# Mutating a minibinder against a STAS/SEC14 domain protein

The starting design was a 76-residue minibinder with four helices, directed at a STAS/SEC14 domain-containing protein from Myxococcota.

Starting design: SRRRRFSESTVDSRIAFAFDYAESNGSFDRFFSFLNSGDGDDRLDRALKDEGLSPEEERELRRFFRRFFRRLRSLA

Target: MSECIFKWVKKDDLMVGVNTAGPIDDKTWAAFMEDFTAGDFSYYIGGTLGILEVSPVQRRQAAVALREHSMGLVVITDDVLVRGVVTAVSWLGAKVRSFAWKDFDRAMDHINIVDRKQEVTEILDRLRAECLAELEAQREERRRSLHG

The two are predicted to dock like this:
């Protein structure tokens, strides 16, 4: 099972990140939560290339952080069940929304940053390329191990 | 295919995420209030239309919520 590759940057009042599918290790998660809780960010914008699998402890940490820090969460995902989770959590008062990748313009309009859309797109494209390159390296190493 | 993508184990793990959030924030009463609201179905309809879903995605998400609310009622 491939471990999640999760990369993010901090840019002005935004955090922007990309993740691949799989479980996330605690060290990476802790680093993300530290950044998430340390600044005065308006939104985290997460582009997903797969489902991030979090443990119950990791989920609780995220839930507390969302409540305590008033940061909004925008999840860009083509997974309809993730859309369901985000919707259910939003009904509980969390500042979260999800959008399909084809609806990226609506996501930027929702958080009133259409004028920064090009900047966010460039960050997402760079992080996506980095995640995909690292994922391919993991797949190549796994193939070699099976031949070993 | 579609069945494997929306298998019960996959749907159950997503439901578990929403339940963990509600438990972590003491919000289960809000879910139960939402379920018992006369506006429940209308709120779901509006929320799903606001997400910009295709008709197929909307059907799949409605299945998710029917199962989610069924599980929630079994805990009440």

All structures and binding effects here were model predictions, and experiments might show otherwise.

The binder sat along a largely hydrophobic target helix running from Val80 to Leu92, covering it with Tyr21 and a cluster of phenylalanines. At the margins, binder Asp20 and Glu51 formed salt bridges with target Arg59 and Arg83, respectively. This design was the first lead, and each step mutated the current lead.

## 1. S27F

For the S27F variant, binding was expected to be weaker than the starting design's. Binder Ser27, in helix 2, had only grazed target Leu92. With phenylalanine there, the binder could not be placed reliably, so crowding by the ring remained a guess. The mutation was dropped.

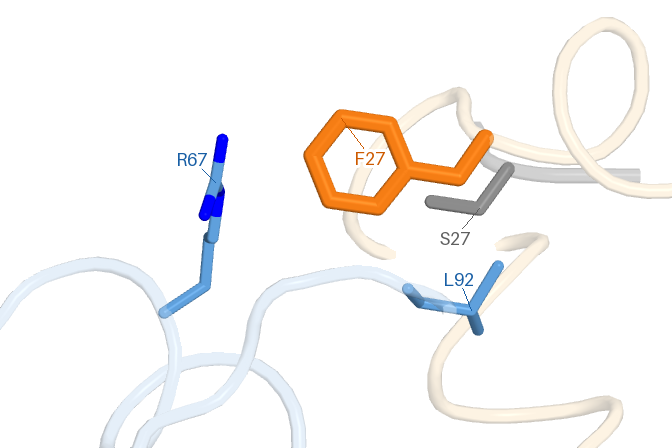
S27F near target Arg67 and Leu92, with the old side chain gray, the new one orange and target residues blue. Each close-up shows one of several predicted models, with close polar atoms joined by dashes; the text follows the consensus of the predictions, so the two can differ.

## 2. F6Y

The predicted affinity of F6Y came out ahead of the current lead's. Binder Phe6, in the N-terminal loop, had rested against target Leu81. Tyrosine kept that contact, reached target Ile51 and hydrogen-bonded to target Asp79. The hydroxyl probably added a polar anchor without sacrificing ring packing. F6Y was carried forward.

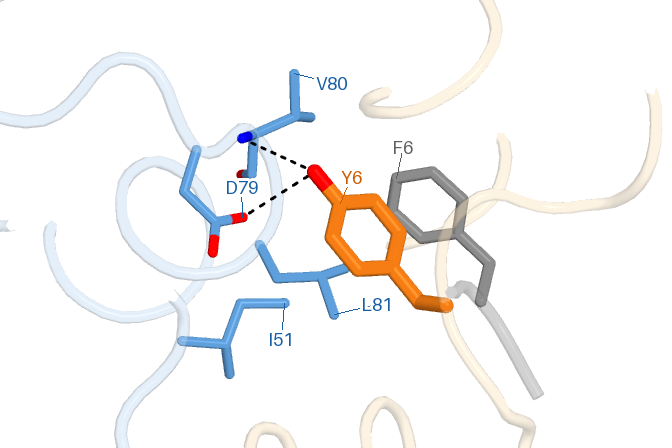
F6Y with target Ile51, Asp79, Val80 and Leu81, the old binder laid onto the new pose.

## 3. A16L

The A16L variant was modelled as a far weaker binder than the current lead. Binder Ala16, in helix 1, had touched target Arg59. The leucine variant had no dependable pose, leaving no contacts to explain the loss, and it was set aside.

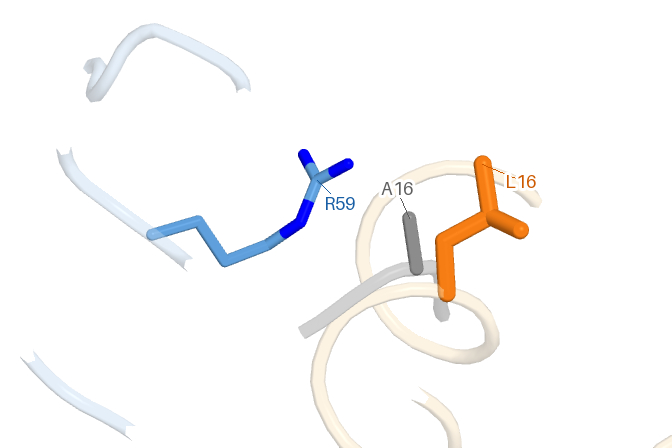
A16L beside target Arg59.

## 4. S24E+E60N

Relative to the current lead, S24E+E60N was predicted to bind much worse. Binder Ser24, in helix 1, had made a backbone hydrogen bond to target Arg67, while Glu60 in helix 4 had brushed target Val80. The new complex was too uncertain to interpret, and neither mutation could be blamed alone. Both were discarded.

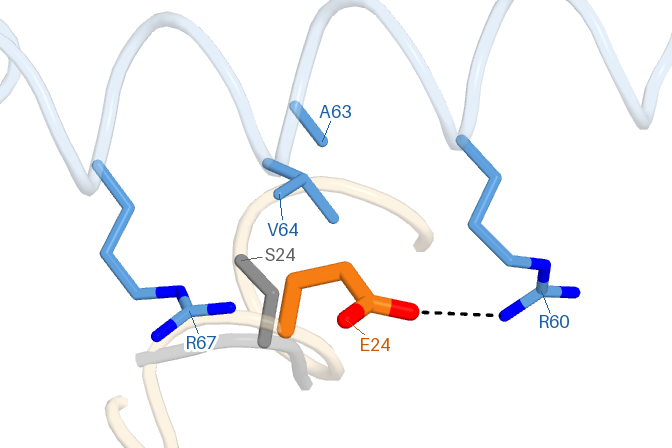
S24E with target Arg60, Ala63, Val64 and Arg67.

## 5. E51Q

Given E51Q, computed binding dropped sharply below the current lead's. Binder Glu51, in a loop, had formed a salt bridge with target Arg83, and no convincing pose emerged with glutamine. Losing the charge may have cost an anchor that this version of the binder needed. The lead was unchanged.

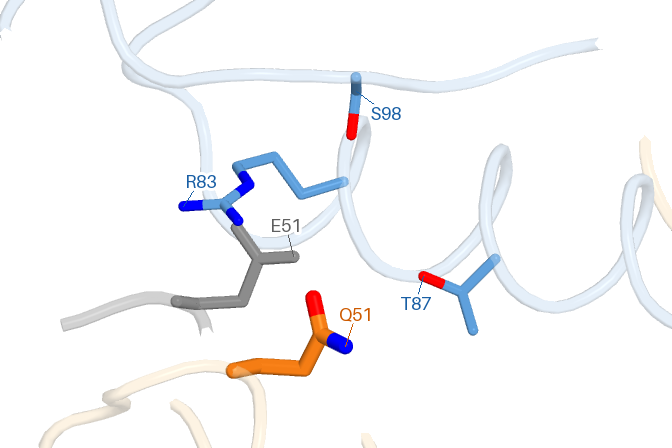
E51Q with target Arg83, Thr87 and Ser98.

## 6. F34L+E57M

The F34L+E57M variant was expected to bind about as tightly as the current lead. In binder helix 2, Leu34 lost the steady contact that phenylalanine had made with target Trp91. In helix 4, Met57 lay against target Val80 as glutamate had. Helix 1 gained contacts with target Ala63, Leu92 and Ala94, perhaps offsetting the loss. The pair was not kept.

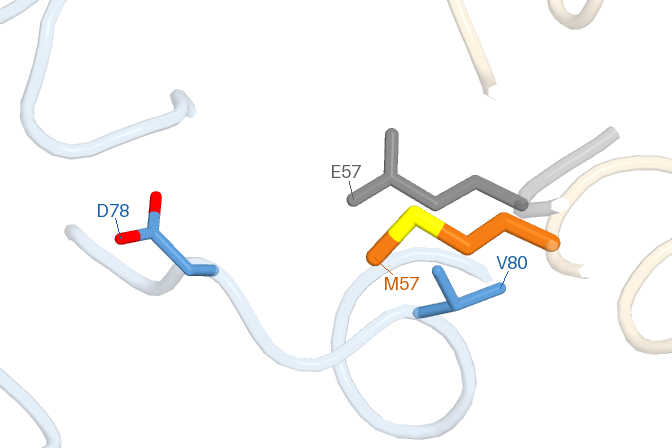
E57M near target Asp78 and Val80.

## 7. R14A

For R14A, predicted binding was stronger than the current lead's. Binder Arg14, in helix 1, had lain against target Leu81 and Val85 and hydrogen-bonded to the backbone of target Leu52. Alanine kept only the Leu81 contact, so contacts alone did not explain the gain. Possibly a long, charged side chain had been costly to confine against this hydrophobic patch. The lead became F6Y+R14A.

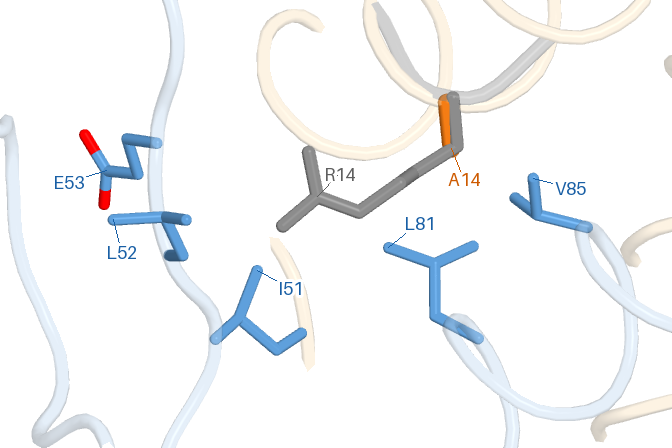
R14A with target Ile51, Leu52, Leu81 and Val85.

## 8. A16L

Set against the current lead, the modelled affinity of A16L came out about even. Binder Leu16 touched target Arg59, as alanine had, and gained no new partner. The contrast with step 3 suggested that tolerance for leucine depended on the residue at binder position 14. It was not adopted.

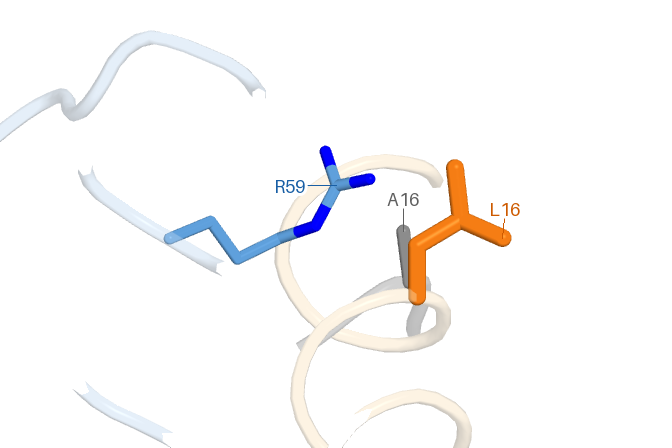
A16L next to target Arg59.

## 9. F69Y

The F69Y variant was predicted to be a much weaker binder than the current lead. Binder Phe69, in helix 4, had packed against target Trp91, which tyrosine scarcely reached. Binder Glu51 also lost its packing and backbone hydrogen bond with target Arg83, although Ala22 gained contact with target Leu92. The hydroxyl may have fitted poorly in these nonpolar surroundings and shifted the binder. Phe69 stayed.

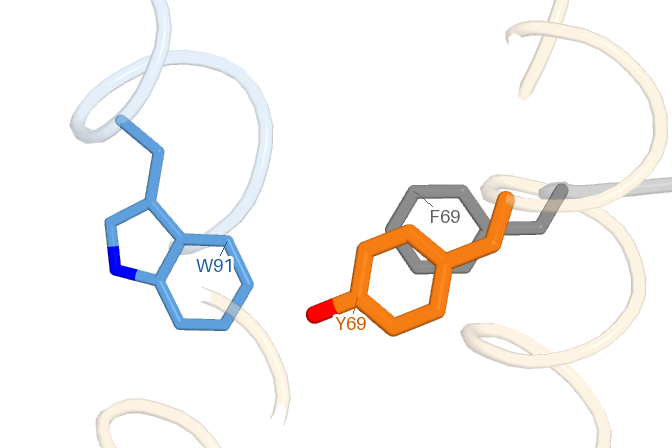
F69Y beside target Trp91.

## 10. D20G+G52S

Relative to the current lead, D20G+G52S was computed to bind about the same. Glycine at binder position 20, in helix 1, gave up the salt bridge to target Arg59 and the contact with Arg60. Binder Ser52, in a loop, gained a hydrogen bond to target Asp103, where glycine had only skimmed Lys102. The effects may have cancelled, or both may have been small. Neither mutation was retained.

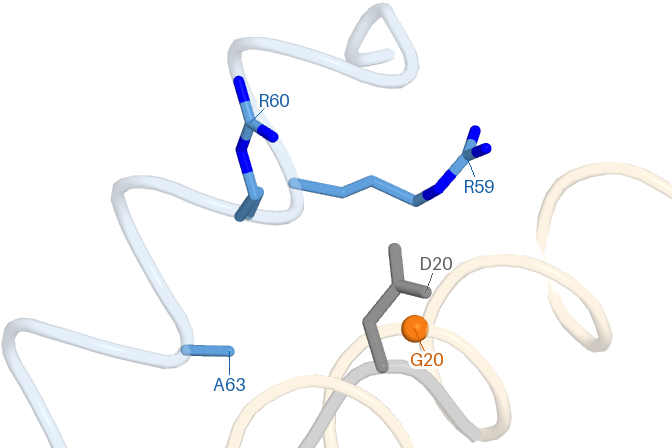
D20G with target Arg59, Arg60 and Ala63.

## 11. Y21K

With Y21K, predicted binding fell far below the current lead's. Binder Tyr21, in helix 1, had nestled among target Ala63, Leu66, Arg67, Val89, Leu92 and Ala94. Lysine gave no trustworthy pose. It probably could not fill this mostly hydrophobic site as a ring did, and would have brought positive charge near Arg67. Tyr21 stayed.

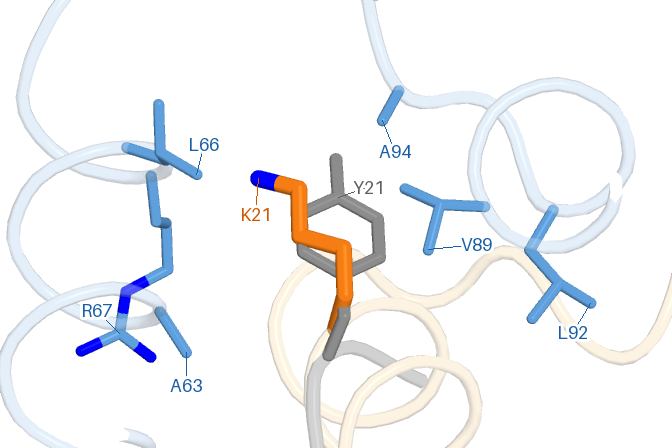
Y21K among target Ala63, Leu66, Arg67, Val89, Leu92 and Ala94.

## 12. T10A

The T10A variant was expected to bind far more weakly than the current lead. Binder Thr10, in helix 1, had leaned on target Ile51, whereas alanine merely grazed target Leu81. Binder Phe31 also lost contact with target Ala88, hinting that threonine helped seat the binder as a whole. The mutation was rejected.

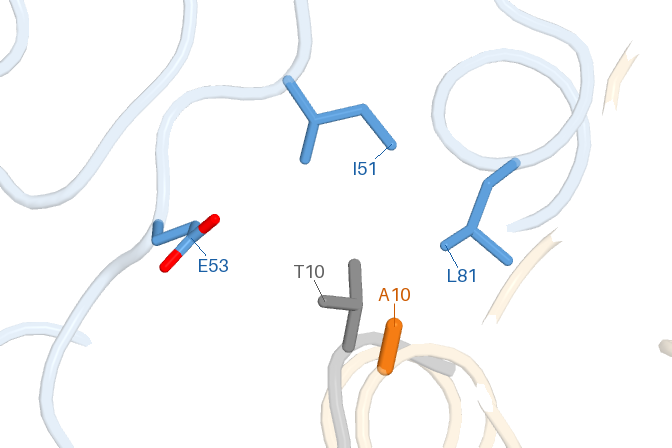
T10A with target Ile51, Glu53 and Leu81.

## 13. F65S+F68W

For F65S+F68W, modelled binding was much weaker than the current lead's. In binder helix 4, Phe65 had covered target Gly84, Thr87, Ala88 and Trp91, and Phe68 had met Ala88. The variant had no reliable placement. Small target residues leave room for a ring to lie close, so serine may have opened a gap, or tryptophan may have been too bulky. The effects were not separated, and both mutations were dropped.

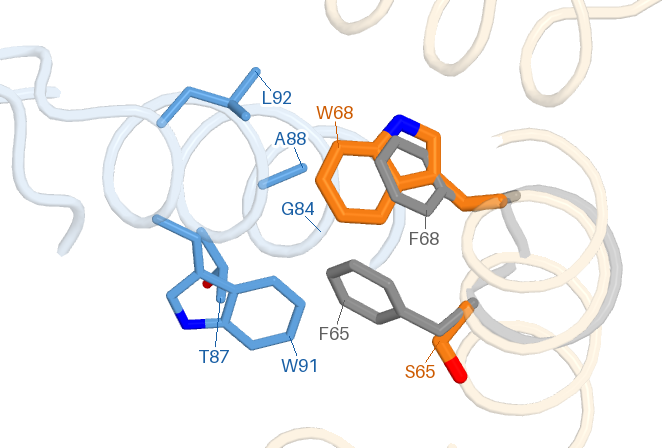
F65S+F68W with target Gly84, Thr87, Ala88, Trp91 and Leu92.

## 14. S27K+E51Q

The computed affinity of S27K+E51Q came out ahead of the current lead's. Binder Lys27 packed against target Leu92, which serine had hardly reached, and hydrogen-bonded to its backbone. Binder Gln51 kept the backbone hydrogen bond to target Arg83 and replaced the salt bridge with hydrogen bonds to Arg83 and Thr87.

E51Q alone had fared badly in step 5, so glutamine may have needed support from Lys27, from the intervening R14A, or from both. S27K was never tested alone, and the credit belonged to the pair. Both were carried forward.

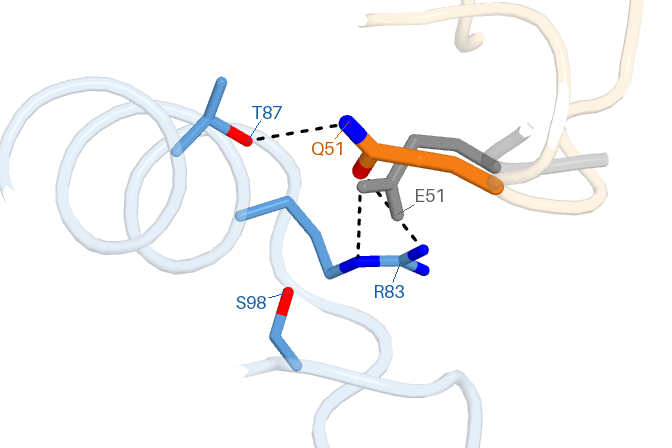
E51Q near target Arg83, Thr87 and Ser98.

## 15. S24E

The S24E variant was about level with the current lead in predicted binding. Binder Glu24 kept serine's backbone hydrogen bond to target Arg67, added a salt bridge to it and touched target Ala63 and Val64. The cost of stripping water from the charges may have cancelled any gain. This cast suspicion on E60N in step 4, though the lead had changed since then. S24E was not kept.

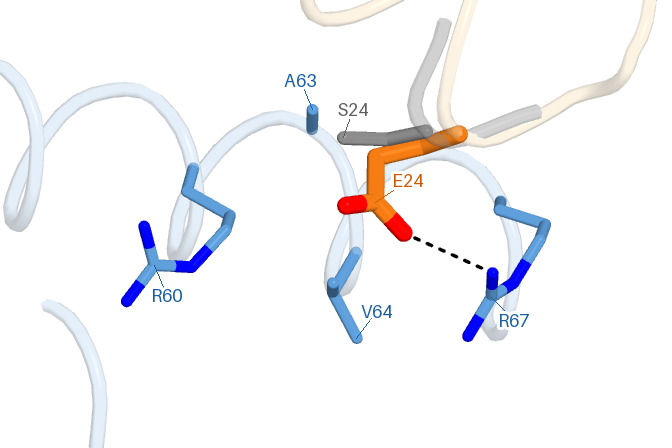
S24E beside target Arg60, Ala63, Val64 and Arg67.

## 16. V11Y+F34K

Relative to the current lead, V11Y+F34K was predicted to bind far worse. Binder Tyr11, in helix 1, touched target Leu81 as valine had, but Lys34 lost most of phenylalanine's contact with target Trp91. Nearby, binder Phe31 shifted from target Ala88 to Trp91, and binder Arg30 lost target Leu92. Since leucine at position 34 had been tolerated in step 6, a charge in the aromatic cluster was a plausible cause, but V11Y could not be excluded. The pair was discarded.

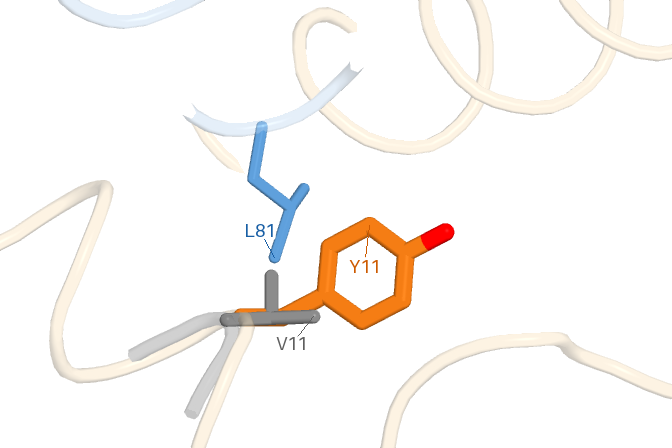
V11Y beside target Leu81.

## 17. A16L

Given A16L, modelled binding stayed about level with the current lead's. Binder Leu16 made fuller contact with target Arg59 than alanine had, but leaning on that flexible side chain apparently added little. Ala16 stayed.

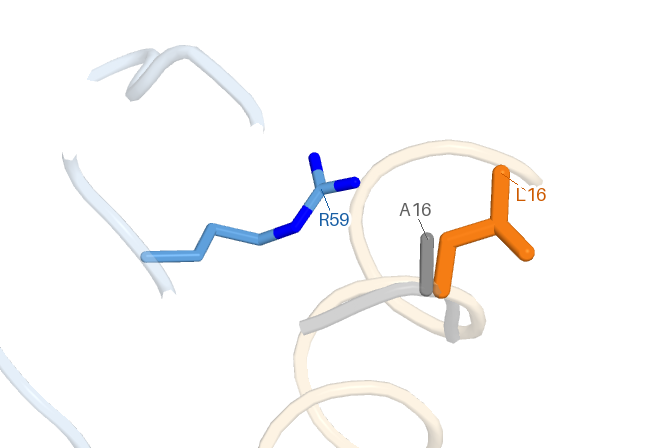
A16L with target Arg59.

## The final design and what the target wants

The best design was F6Y+R14A+S27K+E51Q. It was predicted to bind far better than the starting design, with a confidently modelled interface.

Final design: SRRRRYSESTVDSAIAFAFDYAESNGKFDRFFSFLNSGDGDDRLDRALKDQGLSPEEERELRRFFRRFFRRLRSLA

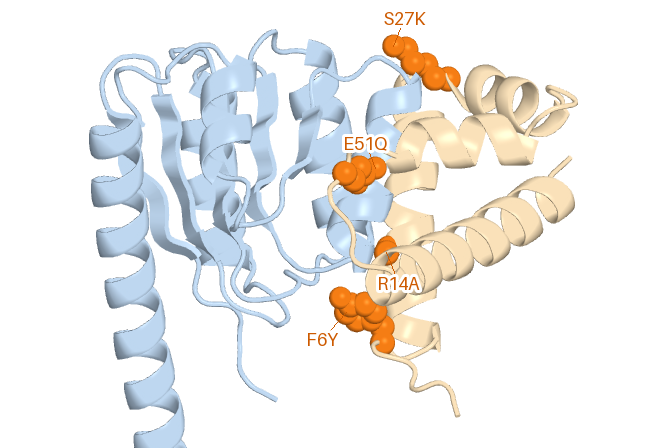
The whole final complex, with the target pale blue, the binder pale orange and side chains that differ from the start as orange spheres.

The predictions favored aromatic cover for the target helix from Val80 to Leu92. Binder Phe31, Phe64, Phe65 and Phe68 lay over target Gly84 and Ala88, binder Phe34 and Phe69 met target Trp91, and binder Tyr21 filled the site beside target Leu66 and Val89. Around this core, they favored a hydrogen-bonding tyrosine at binder position 6, threonine at 10 and a small alanine at 14, along with Lys27 and Gln51 together as hydrogen-bonding partners for the target.

They disfavored lysine at binder position 21, tyrosine at 69, alanine at 10 and phenylalanine at 27, as well as paired mutations that put polar residues at 34 or 65. Extra contacts with target Arg59 or Arg67 brought no predicted gain. Mutations at binder positions 16 and 51 depended on the surrounding sequence, so such results would be worth rechecking whenever the lead changes.